Side-chain changes in an antibody Fv directed at a bacterial ASCH domain-containing protein

The target is a bacterial ASCH domain-containing protein, modelled with this sequence: MPALSIRQPWAWLIVHGHKDIENRDWPTNFRGRLLVHAGQTMARRYYDETCEELLRMGLLPASMPAYEDLPRGGFVGWAHVTDCRQHHPSPWKQDGSHGFVLRDSSPIPFVPFKGRLGFFNVPKEAVPS

The starting antibody Fv is: VH: EVQLVQSGAEVKKPGASVKVSCKASGYISTYLVIHWVRQAPGQGLEWIGGINLNNGFTVYRRKFQGRVTMTADTSTSTVYMELSSLRSEDTAVYYCARPPGTIGLPVWGQGTLVTVSS VL: DVQVTQSPSSLSASVGDRVTITCRSSQSLRYRNGKNLLSWYLHKPGKAPQLLIYEASKRASGVPDRFSGSGSGTDFTLTISSLQPEDFATYYCMQNLKLPITFGQGTKVEIK

All structures and binding effects here are computed predictions, not experimental measurements.

The first step puts tryptophan in place of L:Tyr31, phenylalanine in place of L:Leu37 and isoleucine in place of L:Leu97, and is predicted to diminish binding greatly. (H: and L: mark the antibody's heavy and light chains, each numbered sequentially; target residues have no prefix.) Originally, the tyrosine hydrogen-bonds to Glu53 and joins L:Leu37 against Met57, while the L:Leu97 backbone bonds to Arg56. The mutant cannot be placed reliably on the target, perhaps because larger rings crowd Met57. The starting design remains the baseline.

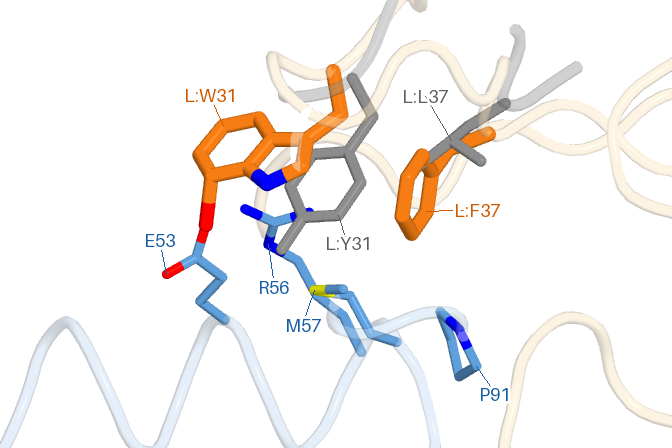
Tryptophan in place of L:Tyr31 and phenylalanine in place of L:Leu37, with old side chains gray, new ones orange, and target residues, including Glu53 and Met57, blue. In every panel, a dashed line is a polar contact in that particular model; only those that persist from model to model count as bonds in the text.

The second step introduces glutamine in place of H:Asn52, tryptophan in place of H:Asn54 and tyrosine in place of H:Phe57. The predicted effect is positive, and all three are kept. Glutamine retains the hydrogen bond to the Leu60 backbone but not to Pro61. Tryptophan rests on Ala62 as asparagine did, and the tyrosine ring exchanges Glu52 for Leu60 while staying against Cys51 and Leu55. These more hydrophobic surroundings may suit a ring, but no single mutation can be credited.

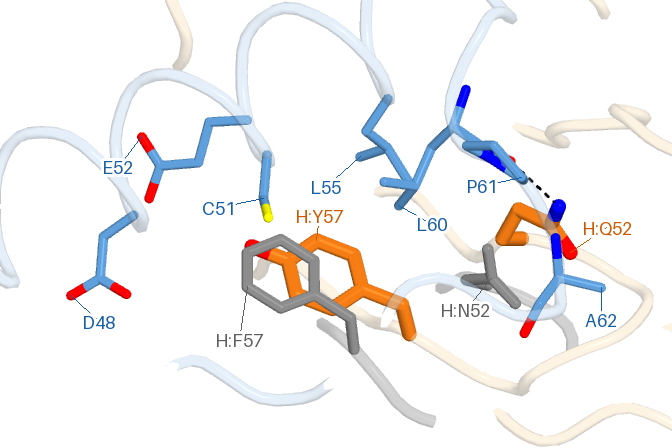
Tyrosine in place of H:Phe57 and glutamine in place of H:Asn52, near Cys51, Leu55 and Leu60.

Serine in place of H:Gln52 is expected to hurt badly. Glutamine reaches the Leu60 backbone, whereas the serine variant yields no dependable complex. Serine may be too short to span a gap that both asparagine and glutamine bridge. Glutamine stays.

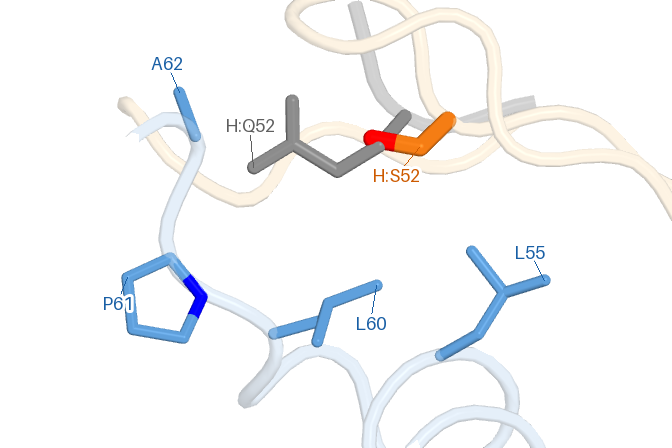
Serine in place of H:Gln52, beside Leu55, Leu60, Pro61 and Ala62.

With serine in place of H:Asn55, the design is a better predicted binder and becomes the baseline. Serine still touches Ala62 but gives up asparagine's hydrogen bonds to the Pro61 and Ala62 backbone. Nearby, H:Tyr31 gains contact with Gly58, while H:Trp54 eases off Ala62 and H:Tyr57 leaves Cys51. The contacts do not explain the gain.

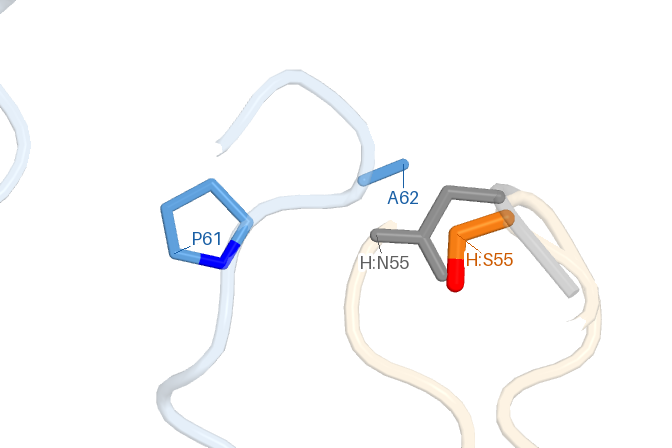
Serine in place of H:Asn55, next to Pro61 and Ala62.

Next come asparagine in place of H:Tyr31 and threonine in place of H:Gly101, which together are predicted to boost binding and are carried forward. The tyrosine's bond to His18 and its contacts from Gly58 to Pro61 give way to a hydrogen bond with the Gly58 backbone. Glycine meets Met57 backbone to backbone, while threonine lies against it. Added cover for this hydrophobic residue may contribute, though the effects are not separated.

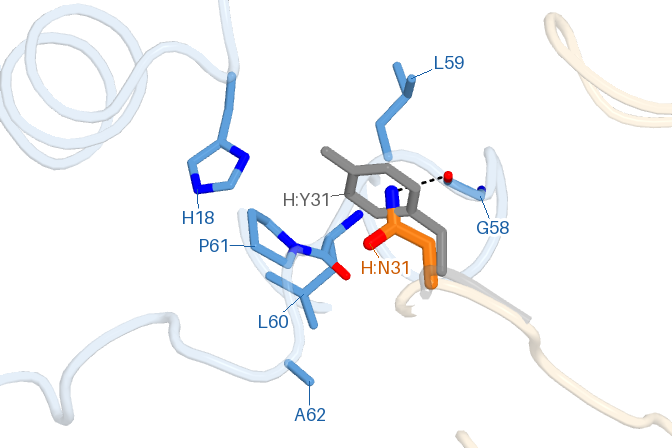
Asparagine in place of H:Tyr31, with His18 and the loop from Gly58 to Ala62.

The sixth step combines glycine in place of H:Thr101, methionine in place of H:Ile103 and asparagine in place of L:Arg32. It is predicted to be strongly deleterious and is discarded. Asparagine preserves the contacts with Gln94 and Asp95 but, being uncharged, loses the salt bridge that arginine makes with Glu53. Glycine trades threonine's packing on Met57 for a backbone bond, and neither residue at H:103 steadily touches the target. The lost charge pair and packing are both plausible causes.

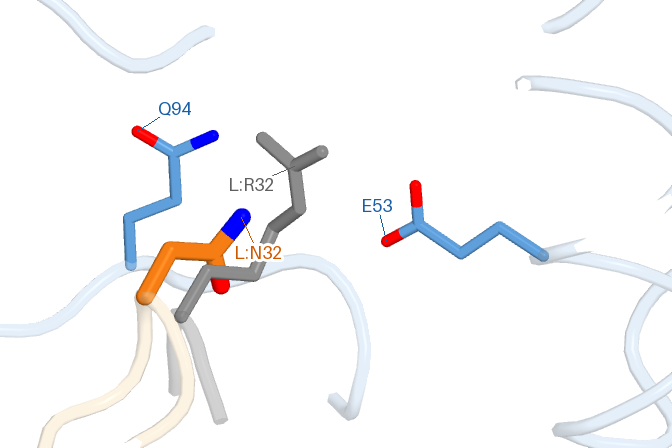
Asparagine in place of L:Arg32, near Glu53 and Gln94.

Aspartate in place of H:Thr30, lysine in place of H:Asn31 and leucine in place of L:Ile101 are together predicted to be neutral. Aspartate bonds to the backbone of Ala62, which threonine only grazes. Lysine stretches along Gly58 to Pro61 but forfeits the Gly58 hydrogen bond, and leucine just reaches Arg56. Gains and losses may cancel, and the baseline stands.

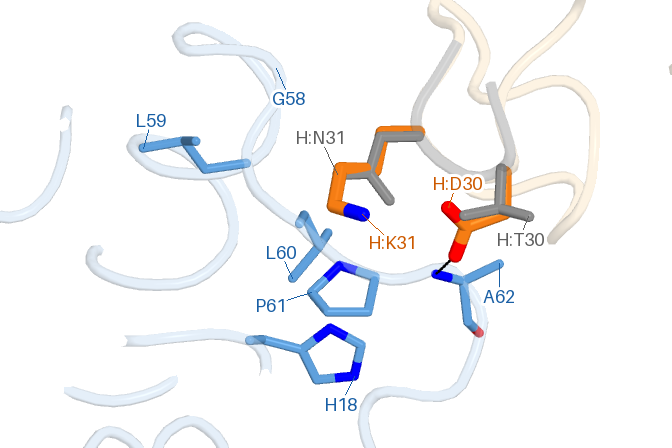
Lysine in place of H:Asn31 and aspartate in place of H:Thr30, along Gly58 to Ala62.

Tyrosine in place of H:Gln52, paired with tyrosine in place of L:Lys98, gives a far poorer predicted binder and is dropped. The glutamine sits between Leu55 and Ala62, bonded to the Leu60 backbone, while the lysine only skims Arg56. The mutant's position on the target is uncertain. A ring may not fit the glutamine's space, although the light-chain mutation could share the blame.

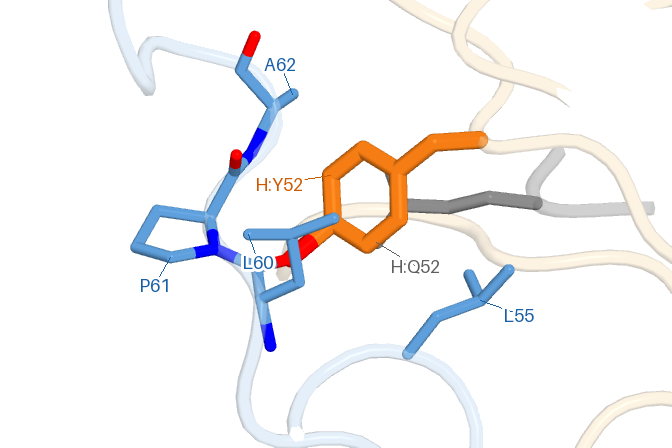
Tyrosine in place of H:Gln52, among Leu55, Leu60, Pro61 and Ala62.

For arginine in place of H:Thr102 and arginine in place of L:Leu37, the predicted effect is strongly negative. Both original side chains lean on Met57, and no trustworthy arrangement emerges after the change. Long, charged side chains probably make poor neighbors for a methionine enclosed between the chains. Neither is retained.

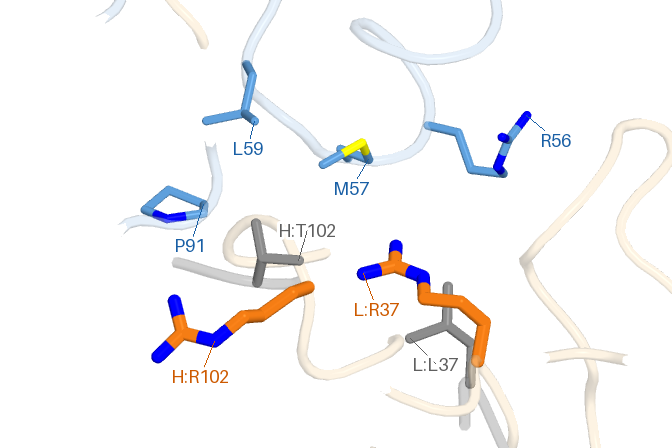
Arginine in place of both L:Leu37 and H:Thr102, around Arg56, Met57, Leu59 and Pro91.

The tenth step places phenylalanine in place of H:Trp54, phenylalanine in place of H:Tyr57 and aspartate in place of L:Leu97. The set is expected to help and enters the baseline. At H:57, phenylalanine meets Cys51, Leu55 and Leu60, where tyrosine by now holds only Leu55. Position H:54 remains marginal at Ala62, and L:97 still bonds to Arg56 through its backbone. Broader ring contact or a negative charge near Arg56 could be responsible, though no salt bridge appears there.

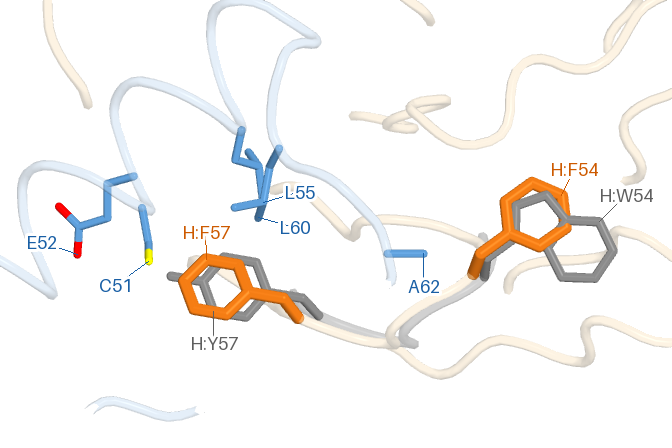
Phenylalanine in place of both H:Tyr57 and H:Trp54, near Cys51, Leu55, Leu60 and Ala62.

Tyrosine in place of H:Phe54 and serine in place of H:Thr102 leave predicted binding about the same. Either ring merely brushes Ala62. Serine, lacking threonine's methyl group, makes only glancing contact with Met57 and Pro91, while H:Asn31 recovers the Gly58 bond lost in the previous step. These shifts may offset each other, and neither mutation is adopted.

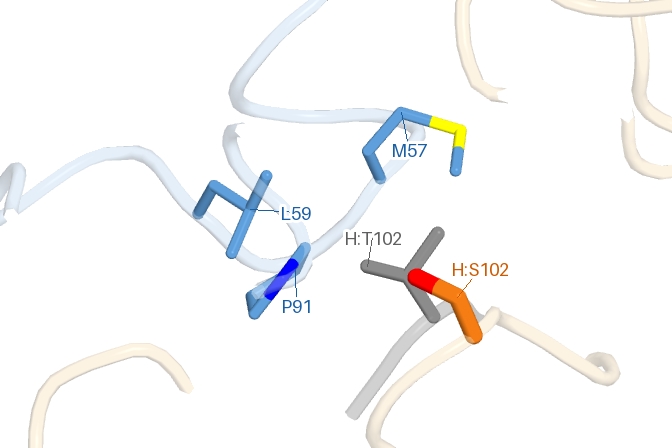
Serine in place of H:Thr102, beside Met57, Leu59 and Pro91.

Lysine in place of H:Asn31, now tried alone, is expected neither to help nor to hurt. It rests on Leu59 and Pro61, in a loop that the baseline's asparagine only skirts, but H:Gln52 loses Ala62 and L:Leu99 loses Glu52. Extra contact at H:31 seems to bring little net benefit, and asparagine remains.

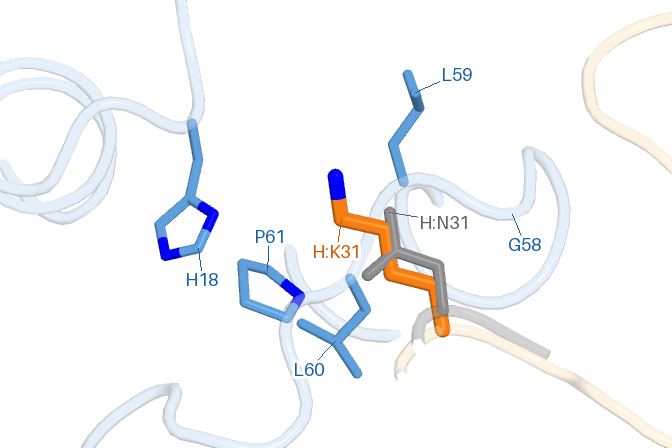
Lysine in place of H:Asn31, with His18, Gly58, Leu59, Leu60 and Pro61.

Tyrosine in place of H:Phe57 with glutamate in place of H:Pro100 is predicted to be beneficial, and the pair is kept. The ring has the same partners as before, and glutamate only grazes Met57, where proline has no steady contact. Elsewhere, H:His35 now bonds to the Arg56 backbone, H:Val33 meets Gly58 and H:Pro99 meets Met57, while H:Thr102 releases Met57 and H:Val59 releases Glu52. Removing a rigid proline may let the third heavy-chain loop settle differently, but that mutation is not tested alone.

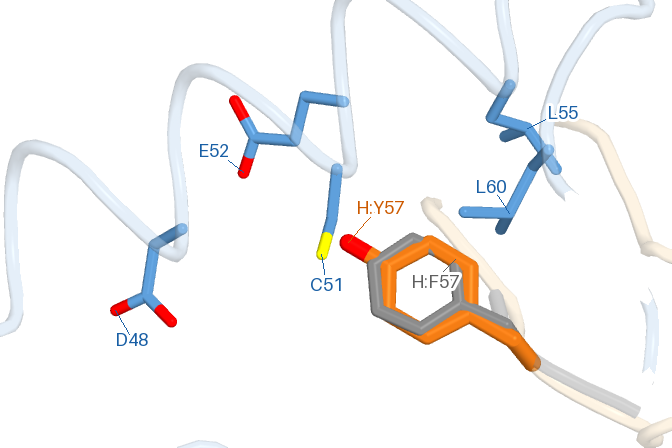
Tyrosine in place of H:Phe57, near Cys51, Glu52, Leu55 and Leu60.

Histidine in place of H:Gln52 and glycine in place of H:Thr101 are predicted to diminish binding sharply, so the baseline holds. Histidine keeps glutamine's contacts and adds Leu55. Glycine, however, loses the backbone bond to Met57 and the packing against Leu59 and Pro91 that threonine now provides, and the contacts gained in the preceding step vanish. This points toward the glycine, also present in the sixth step, without clearing histidine.

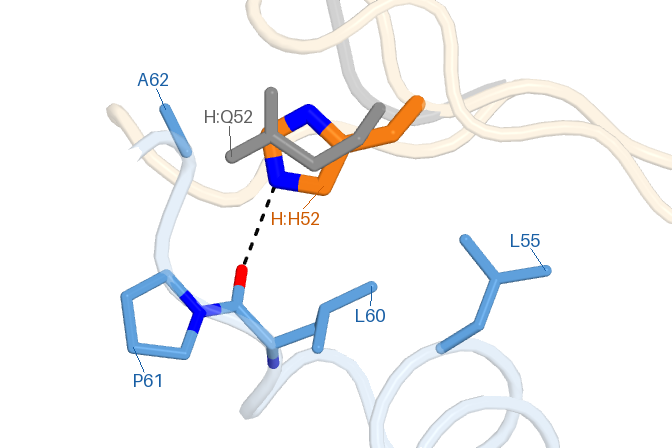
Histidine in place of H:Gln52, beside Leu55, Leu60, Pro61 and Ala62.

Tyrosine in place of L:Ile101 is predicted to be neutral and is not taken up. Isoleucine by now lies against Arg56; tyrosine does likewise and adds a hydrogen bond to its backbone. Among other shifts, H:Val59 regains Glu52, but H:Thr101 loses Leu59 and L:Leu37 loses Met57, which may cancel the new bond's value.

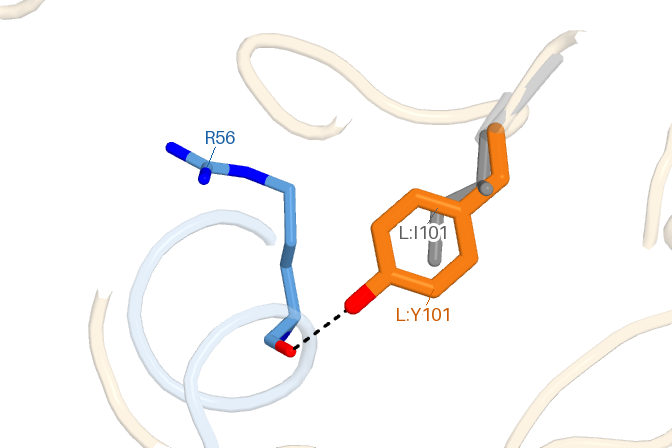
Tyrosine in place of L:Ile101, next to Arg56.

Leucine in place of L:Ile101 has no appreciable predicted effect, and isoleucine stays. Leucine maintains the contact with Arg56, and the surrounding contacts shift as they do with tyrosine. The position appears to accept several shapes of largely nonpolar side chain.

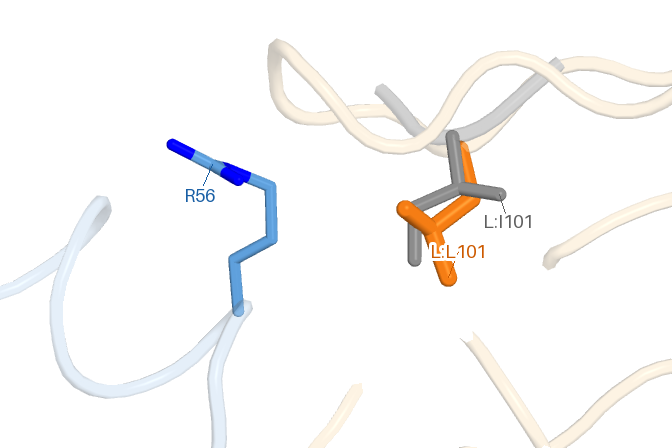
Leucine in place of L:Ile101, next to Arg56.

The best design is the baseline from the thirteenth step, a far better predicted binder than the start, with a confidently modelled interface. It carries the new residues H:Asn31, H:Gln52, H:Phe54, H:Ser55, H:Tyr57, H:Glu100, H:Thr101 and L:Asp97.

Its sequence is: VH: EVQLVQSGAEVKKPGASVKVSCKASGYISTNLVIHWVRQAPGQGLEWIGGIQLFSGYTVYRRKFQGRVTMTADTSTSTVYMELSSLRSEDTAVYYCARPETTIGLPVWGQGTLVTVSS VL: DVQVTQSPSSLSASVGDRVTITCRSSQSLRYRNGKNLLSWYLHKPGKAPQLLIYEASKRASGVPDRFSGSGSGTDFTLTISSLQPEDFATYYCMQNDKLPITFGQGTKVEIK

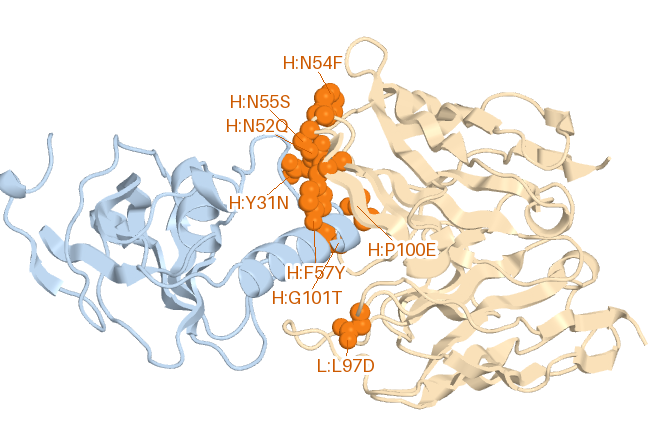
The whole final complex, with the target pale blue, the antibody pale orange and side chains that differ from the start as orange spheres.

The predictions favor a binder that covers the target's hydrophobic Leu55, Met57 and Leu60 while hydrogen-bonding to the neighboring backbone. In the heavy chain, that means glutamine at H:52 reaching the Leu60 backbone, serine rather than asparagine at H:55, and an aromatic ring at H:57 over Cys51, Leu55 and Leu60. Threonine is favored at H:101 beside Met57, Leu59 and Pro91. In the light chain, the favored designs keep L:Tyr31 and L:Leu37 against Met57, pair L:Arg30 with Asp95 and L:Arg32 with Glu53, and hold Arg56 through the backbone of L:96 and L:97. Positions H:31, H:54 and L:101 appear tolerant.

The predictions disfavor serine at H:52 most directly. On the evidence of combined mutations only, they also argue against rings at H:52, a return to glycine at H:101, loss of the charge at L:32, and bulkier or positively charged side chains around Met57.